Target, 1-(5-phosphoribosyl)-5-[(5-phosphoribosylamino)methylideneamino] imidazole-4-carboxamide isomerase: MLLIPAIDLKDGQCVRLRQGAMDDATIFSDDPVKVAAHWRDQGARRLHLVDLNGAFAGKPKNLAVIRDILGEVGEDMPVQLGGGIRDLDTIEAYLDMGLAYVIIGTAAVKTPGFLHDACDAFPGQVIVGLDAKDGMVAIDGWAKITNHNVIDLAKRFEDYGVNSVIYTDIGRDGMMTGVNIEATVKLAQALTIPVIASGGLTNLDDIRALCAVEDEGIEGAITGRAIYEGSIDFAAAQTLADELAG

Starting design, a 68-residue minibinder: SLDSLMDFFIKFAKEQGADVDALEKLLKEFKDNGGDDIFDLLDKGYFFFRDNGVNIDKFIDAVEKYFQ

The site combined nonpolar target residues (V109, P112, F114, W142, I145, L153) with charged ones (R86, K110, D117, R156). The binder met it mainly through helices 3 and 4. All structures and binding outcomes here are computational predictions, not experimental measurements. Each mutant was compared with the baseline, the best design up to that point, and replacements always refer to the binder.

## Mutant 1

Y46R/D61N/F67S was strongly disfavored by the calculation, and the complex could not be modelled reliably. In the baseline, Y46 lay against target G113 and F114 and hydrogen-bonded to D117. Binder D61 formed a salt bridge with target R86, while F67 covered target W142 and I145. Losing both aromatic rings and a charge pair may have been too much, but their shares could not be separated.

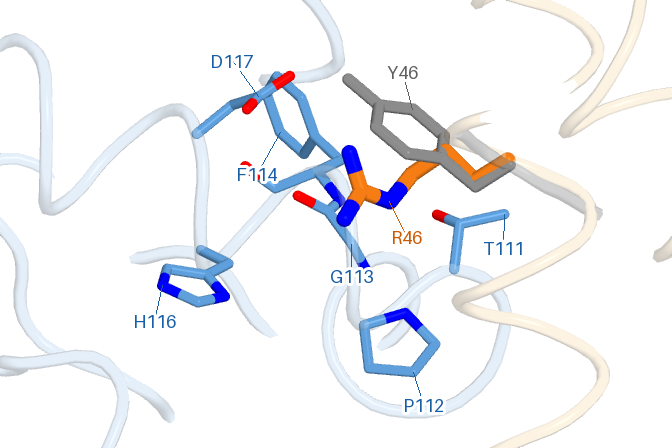
Y46R laid onto the baseline pose near target G113, F114 and D117, with the old side chain gray, the new one orange and target residues blue. The close-ups each come from a single predicted structure, whose polar contacts are dashed; the text counts only contacts that most of the models share.

## Mutant 2

D40E/F67H was predicted to bind worse, and its placement was uncertain. D40 had paired with target R156, and glutamate kept that charge on a longer side chain. Histidine kept a ring at 67, but a smaller, more polar one, plausibly a poorer partner for target W142 and I145. Either replacement could have been responsible.

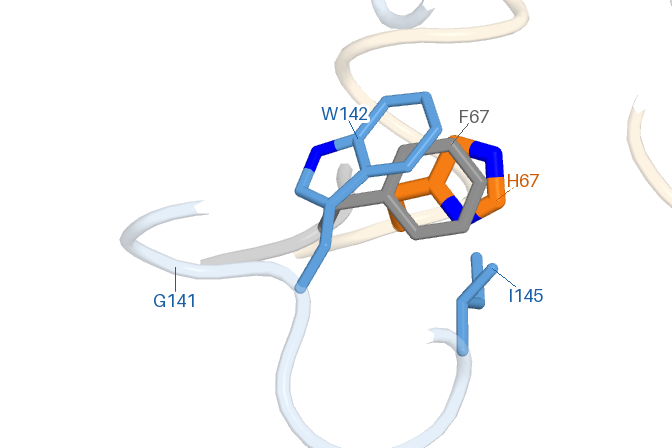
F67H with target G141, W142 and I145.

## Mutant 3

F39T/D43N/E64T left predicted binding about unchanged, but the pose was different. Originally, F39 sat among target V109, W142, H148, L153 and R156, D43 hydrogen-bonded to target Y160 and the G113 backbone, and E64 touched target K110. Now T39 only grazed the target, N43 hydrogen-bonded to target D87 and T90, and T64 met target A64. The tie therefore did not show that the original side chains were dispensable in the original pose. The baseline was retained.

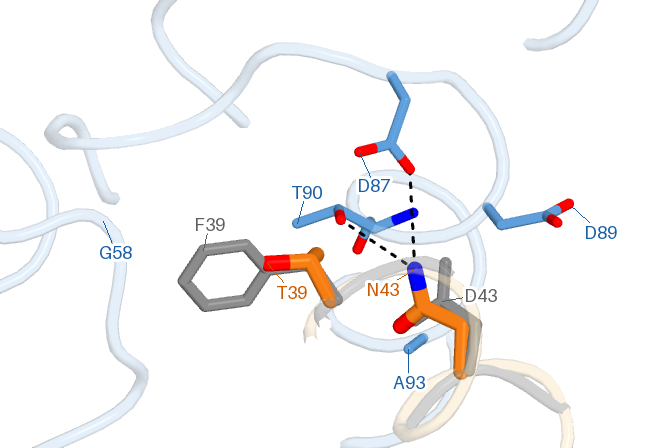
F39T/D43N near target G58, D87, D89 and T90, with the old binder laid onto the new pose.

## Mutant 4

With E64D, the modelled interaction got stronger. E64 had rested against target K110 without forming a salt bridge, whereas D64 kept the contact and made the bridge. The shorter side chain apparently placed its carboxylate better for the lysine, outweighing a lost contact between binder F39 and target V109. This mutant became the baseline.

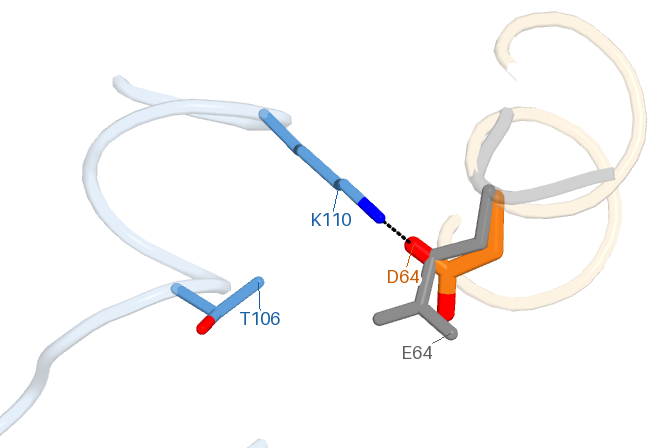
E64D with target T106 and K110.

## Mutant 5

I38L/R50Y/I60V was predicted to be severely damaging, and no dependable pose emerged. I38 had been touching target H148, and I60 target R86 and T111. Their replacements were conservative, altering branching or size. R50Y, however, removed the positive charge that had paired with target D117, making it a reasonable but unproven suspect.

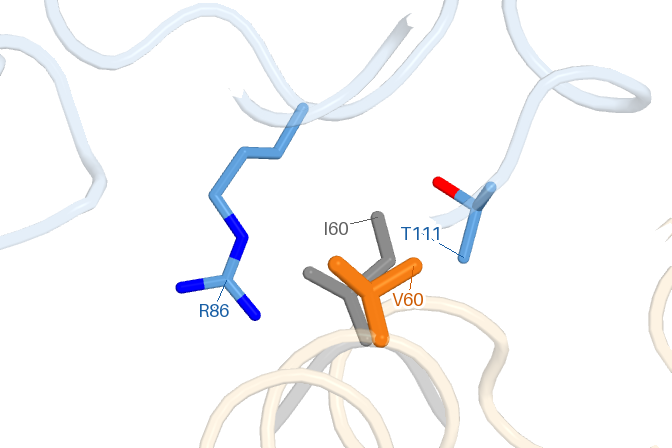
I60V laid onto the baseline pose beside target R86 and T111.

## Mutant 6

The calculation heavily disfavored I38K/R50F, again without settling on a pose. Lysine put a charge where I38 had offered target H148 a nonpolar surface, and phenylalanine could not replace the salt bridge from R50 to target D117. Suspicion of position 50 grew, although position 38 had also changed both times.

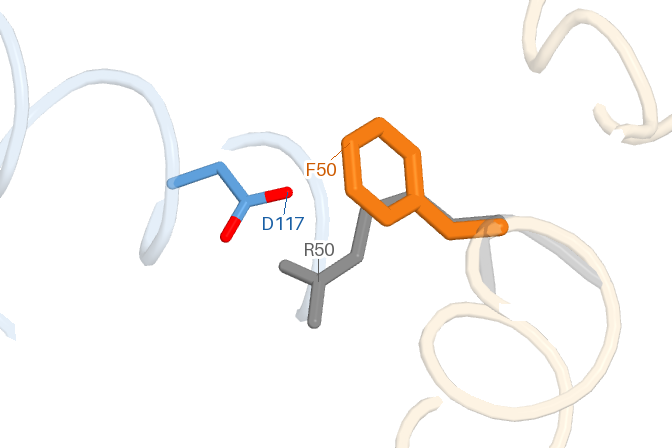
R50F laid onto the baseline pose beside target D117.

## Mutant 7

D43E/V63L was computed to be favorable. In the baseline, D43 touched target P112, hydrogen-bonded to the G113 backbone and Y160, and paired with R156. The longer E43 kept the bonds to target R156 and Y160, lay against the Y160 ring, and hydrogen-bonded to H116 instead of G113.

V63 had only skimmed target K110 and T111, whereas L63 reached W142. Binder Y46 also gained contact with target T111. Extra reach plausibly helped at both replaced positions, and both replacements were carried forward.

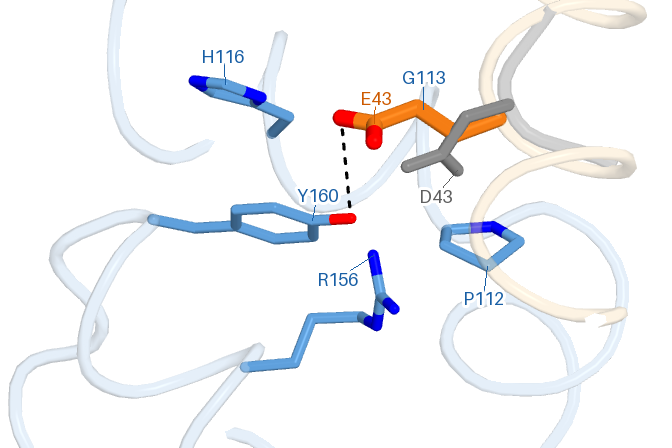
D43E among target P112, G113, H116, R156 and Y160.

## Mutant 8

D61N was predicted to be tolerated, with essentially no change. The salt bridge from D61 to target R86 became a hydrogen bond from N61, suggesting that a neutral acceptor was enough here. It also made D61N an unlikely sole cause of the loss in mutant 1. The baseline kept D61.

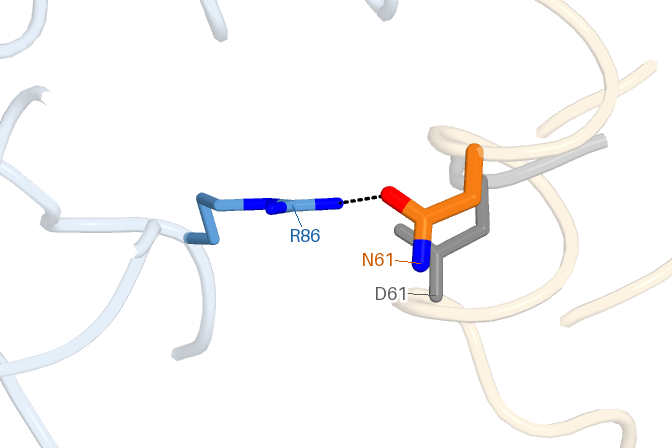
D61N beside target R86.

## Mutant 9

I56L/F59Y/Y66F was predicted to bind better and became the baseline. Neither isoleucine nor leucine at 56 touched the target consistently. Y59 made less contact with target T111 than F59 had, and F66 lost the faint contact of Y66 with target K144. Binder Y46 also lost its hydrogen bond to target D117. These contacts did not explain the gain, and no individual replacement could be credited.

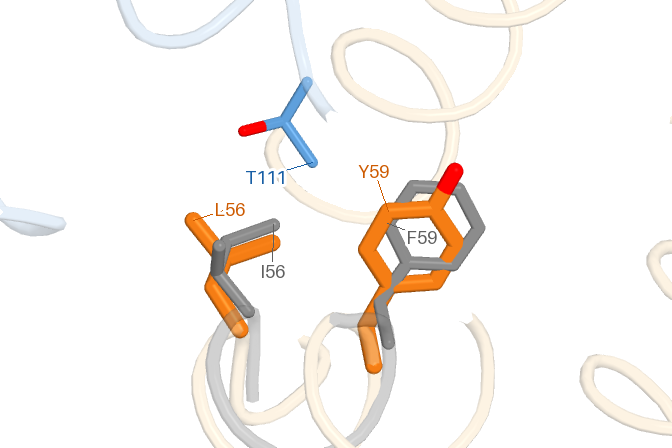
F59Y/I56L with target T111.

## Mutant 10

The modelled interaction got much weaker with S1G/R50Q/D57E. Position 1 had no lasting target contact before or after. Q50 still hydrogen-bonded to target D117, but the salt bridge was gone. D57 had paired with target R86 despite the nearby negative charge of D87, while E57 held no stable contact. The loss of charge pairs on both helices was the likely cause, and position 57 showed that keeping a charge need not keep its interaction.

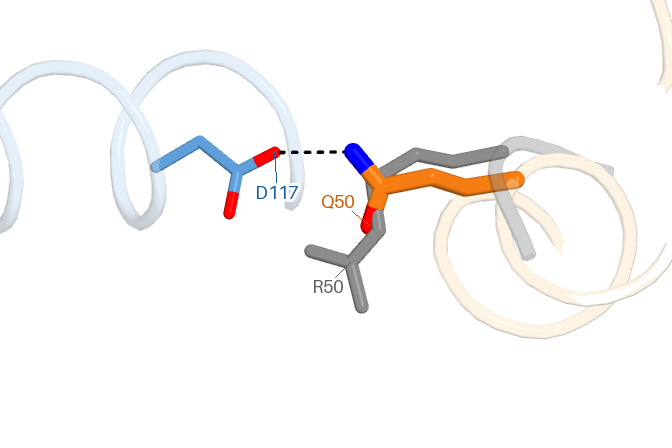
R50Q beside target D117.

## Mutant 11

I38V/F39M/D64K was computed to be highly unfavorable. V38 touched target I145 instead of H148. The flexible M39 stayed in the hydrophobic patch but lost the contacts of F39 with target V109, I145 and H148, picking up W142 and F157. K64 gave up the salt bridge to target K110 and brought a positive charge near R86, a plausible source of repulsion.

Binder L63 also left target W142. New hydrogen bonds from binder D37 and Y46 evidently did not compensate.

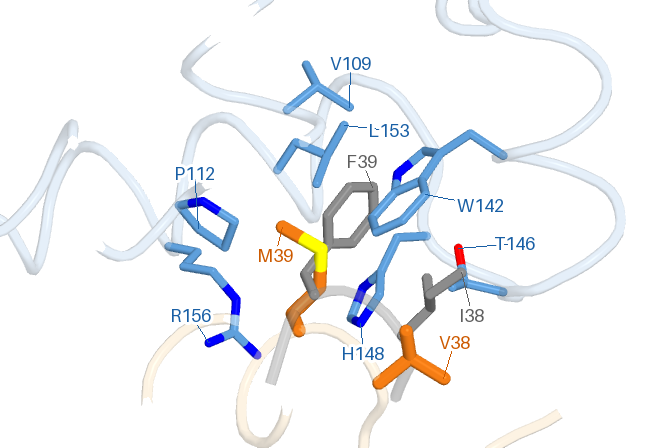
F39M/I38V among target V109, P112, W142, H148, L153 and R156.

## Mutant 12

E43D was predicted to bind worse. Aspartate kept the bonds to target R156 and Y160 and returned to P112 and the G113 backbone, but lost the hydrogen bond to H116 and the packing against Y160. Binder F47 lost contact with target H116 as well. This reversal isolated one replacement from mutant 7 and supported the inference that the extra methylene of glutamate helped by reaching H116 and Y160.

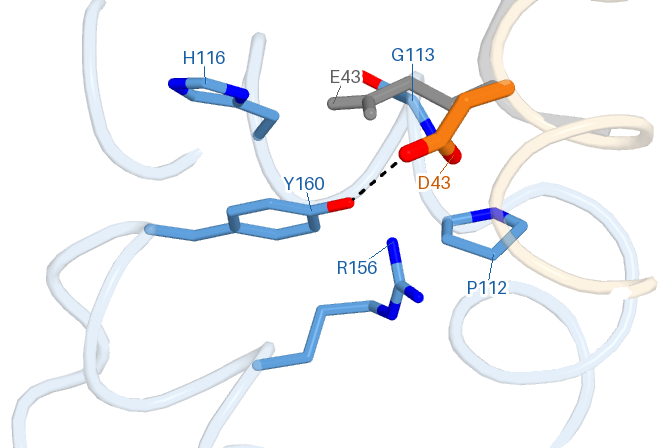
E43D among target P112, G113, H116, R156 and Y160.

## Mutant 13

E43F/R50A/Q68R was strongly disfavored, and the calculation found no trustworthy arrangement. Phenylalanine could not reproduce the polar bonds from E43 to target H116, R156 and Y160, and alanine offered no charge to target D117. Q68 had only brushed target G141, so the other replacements seemed the likelier causes.

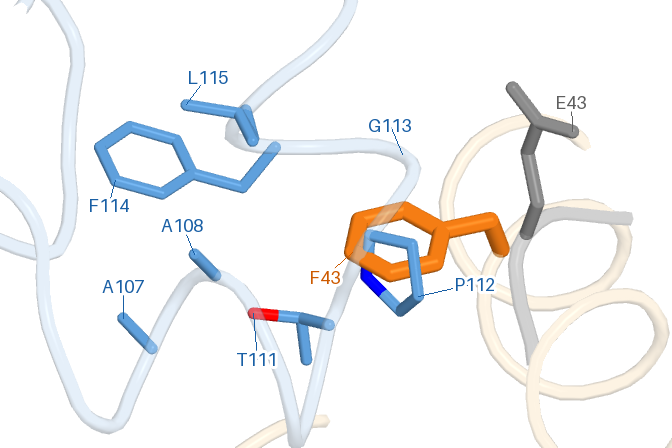
E43F laid onto the baseline pose near target T111, P112, G113 and F114.

## Mutant 14

For F39Y/E43R/F67L, predicted binding was far worse and the pose unresolved. Tyrosine added a hydroxyl where F39 had fitted among target V109, P112, I145 and L153, and leucine removed the ring that had met target W142. Arginine reversed the charge that had paired with target R156. Repulsion there was plausible, though this mutant did not isolate it.

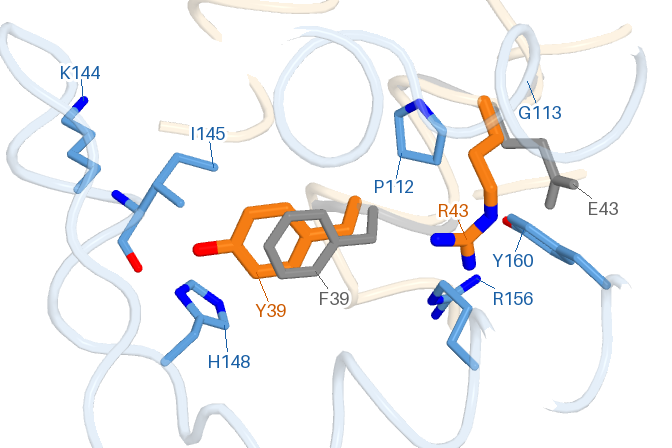
E43R/F39Y laid onto the baseline pose near target P112, I145, H148, R156 and Y160.

## Mutant 15

With F47E/Y59F/D61K, the modelled interaction weakened. F47 had covered target G113 and H116, and D61 had paired with target R86, but neither E47 nor K61 stayed in contact. Unlike asparagine, lysine at 61 could not accept a hydrogen bond from arginine. These losses apparently outweighed renewed contact between F59 and target T111, a new contact from binder L56 to the same threonine, and the restored hydrogen bond from binder Y46 to target D117.

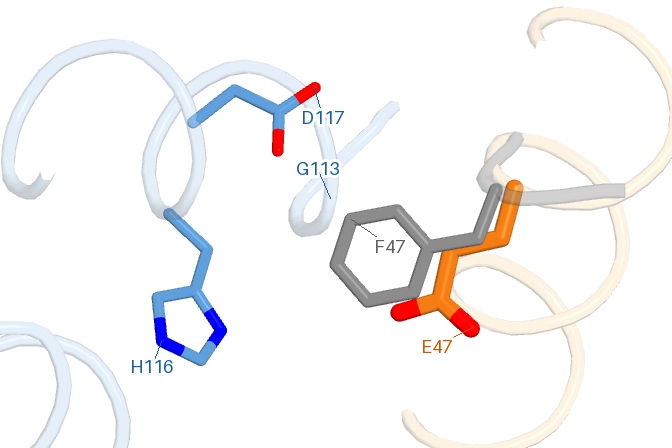
F47E near target G113, H116 and D117.

## Mutant 16

L42R/Y46Q was predicted to be very damaging, leaving the binder without a credible placement. L42 had rested on target P112, and Y46 had spread across target T111, G113 and F114. Both replacements put flexible, polar side chains against this largely nonpolar stretch, where burying them would probably be costly.

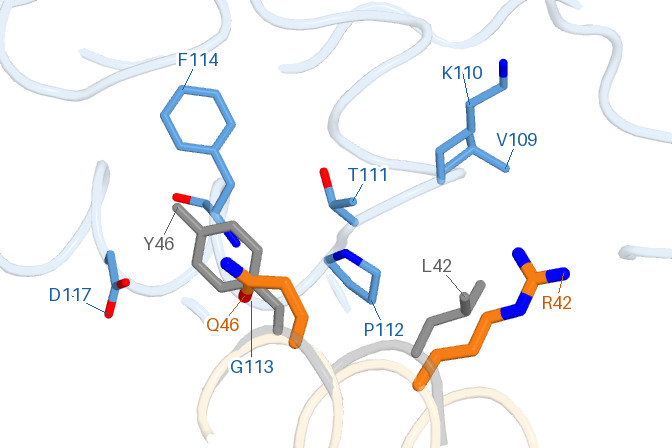
Y46Q/L42R along the target stretch from V109 to F114, with D117.

## Mutant 17

E24R/I38V/E43D was computed to be markedly unfavorable. Position 24, in helix 2, had no persistent target contact with either residue. V38 again shifted from target H148 to I145. D43 and binder F47 lost target H116 as in mutant 12, although binder Y46 regained its hydrogen bond to target D117. The drop exceeded that for E43D alone, suggesting a further cost from I38V, E24R or both.

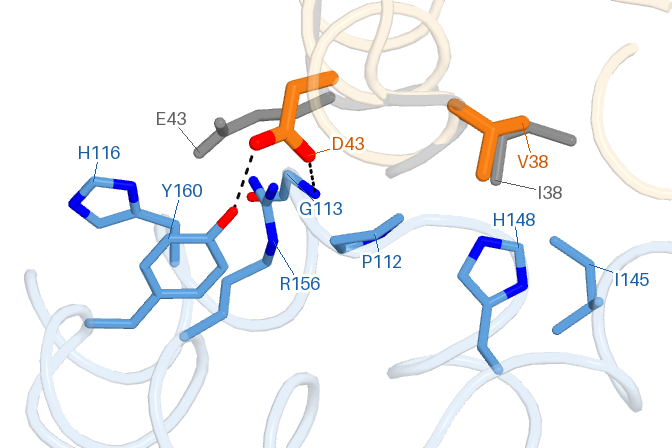
E43D/I38V with target H116, I145, H148, R156 and Y160.

## Mutant 18

I60Y/F67L was predicted to be tolerated, binding about as well as the baseline. I60 had touched target R86, and the larger Y60 extended to target A107, K110 and T111 too. L67 preserved the contact of F67 with target W142 and added K144. A broader footprint thus brought no computed advantage, though opposing effects could have cancelled. Neither replacement was kept.

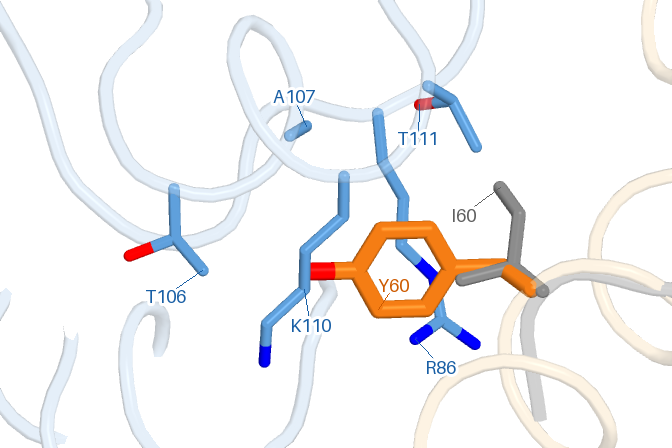
I60Y among target R86, A107, K110 and T111.

## What the predictions favor

The best design overall was mutant 9, carrying D43E/I56L/F59Y/V63L/E64D/Y66F. It was predicted to bind far better than the starting design, with a confidently modelled interface.

Final design: SLDSLMDFFIKFAKEQGADVDALEKLLKEFKDNGGDDIFDLLEKGYFFFRDNGVNLDKYIDALDKFFQ

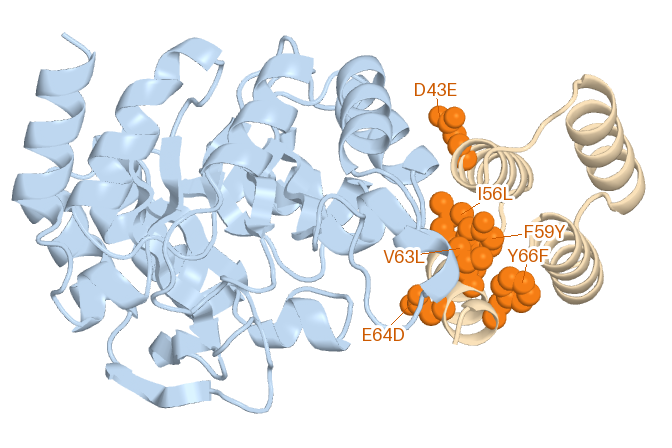
The final complex, with the target pale blue, the binder pale orange and side chains that differ from the start as orange spheres.

The predictions favored a nonpolar center on binder helix 3: I38 against target H148, F39 in the patch around V109 and L153, L42 on P112, and aromatic Y46 and F47 over G113 and its neighbors. On helix 4, L63 and F67 covered target W142, with leucine at 67 tolerated alongside Y60. Evidence for these positions came from combined replacements, so individual preferences remained tentative.

Around that center, the predictions favored complementary charges of suitable length. The clearest cases were glutamate at 43, reaching target H116, R156 and Y160, and the shorter aspartate at 64, pairing with target K110. Binder D37 and D40 also paired with target R156, and D57 and D61 with target R86, although neutral asparagine sufficed at 61. Every mutant that removed R50, the partner of target D117, was strongly disfavored, though each carried other replacements too.

The calculations argued against positive charges at 43, 61 or 64, which faced basic target residues, against polar substitutes for the central nonpolar side chains, and against assuming that aspartate and glutamate were interchangeable.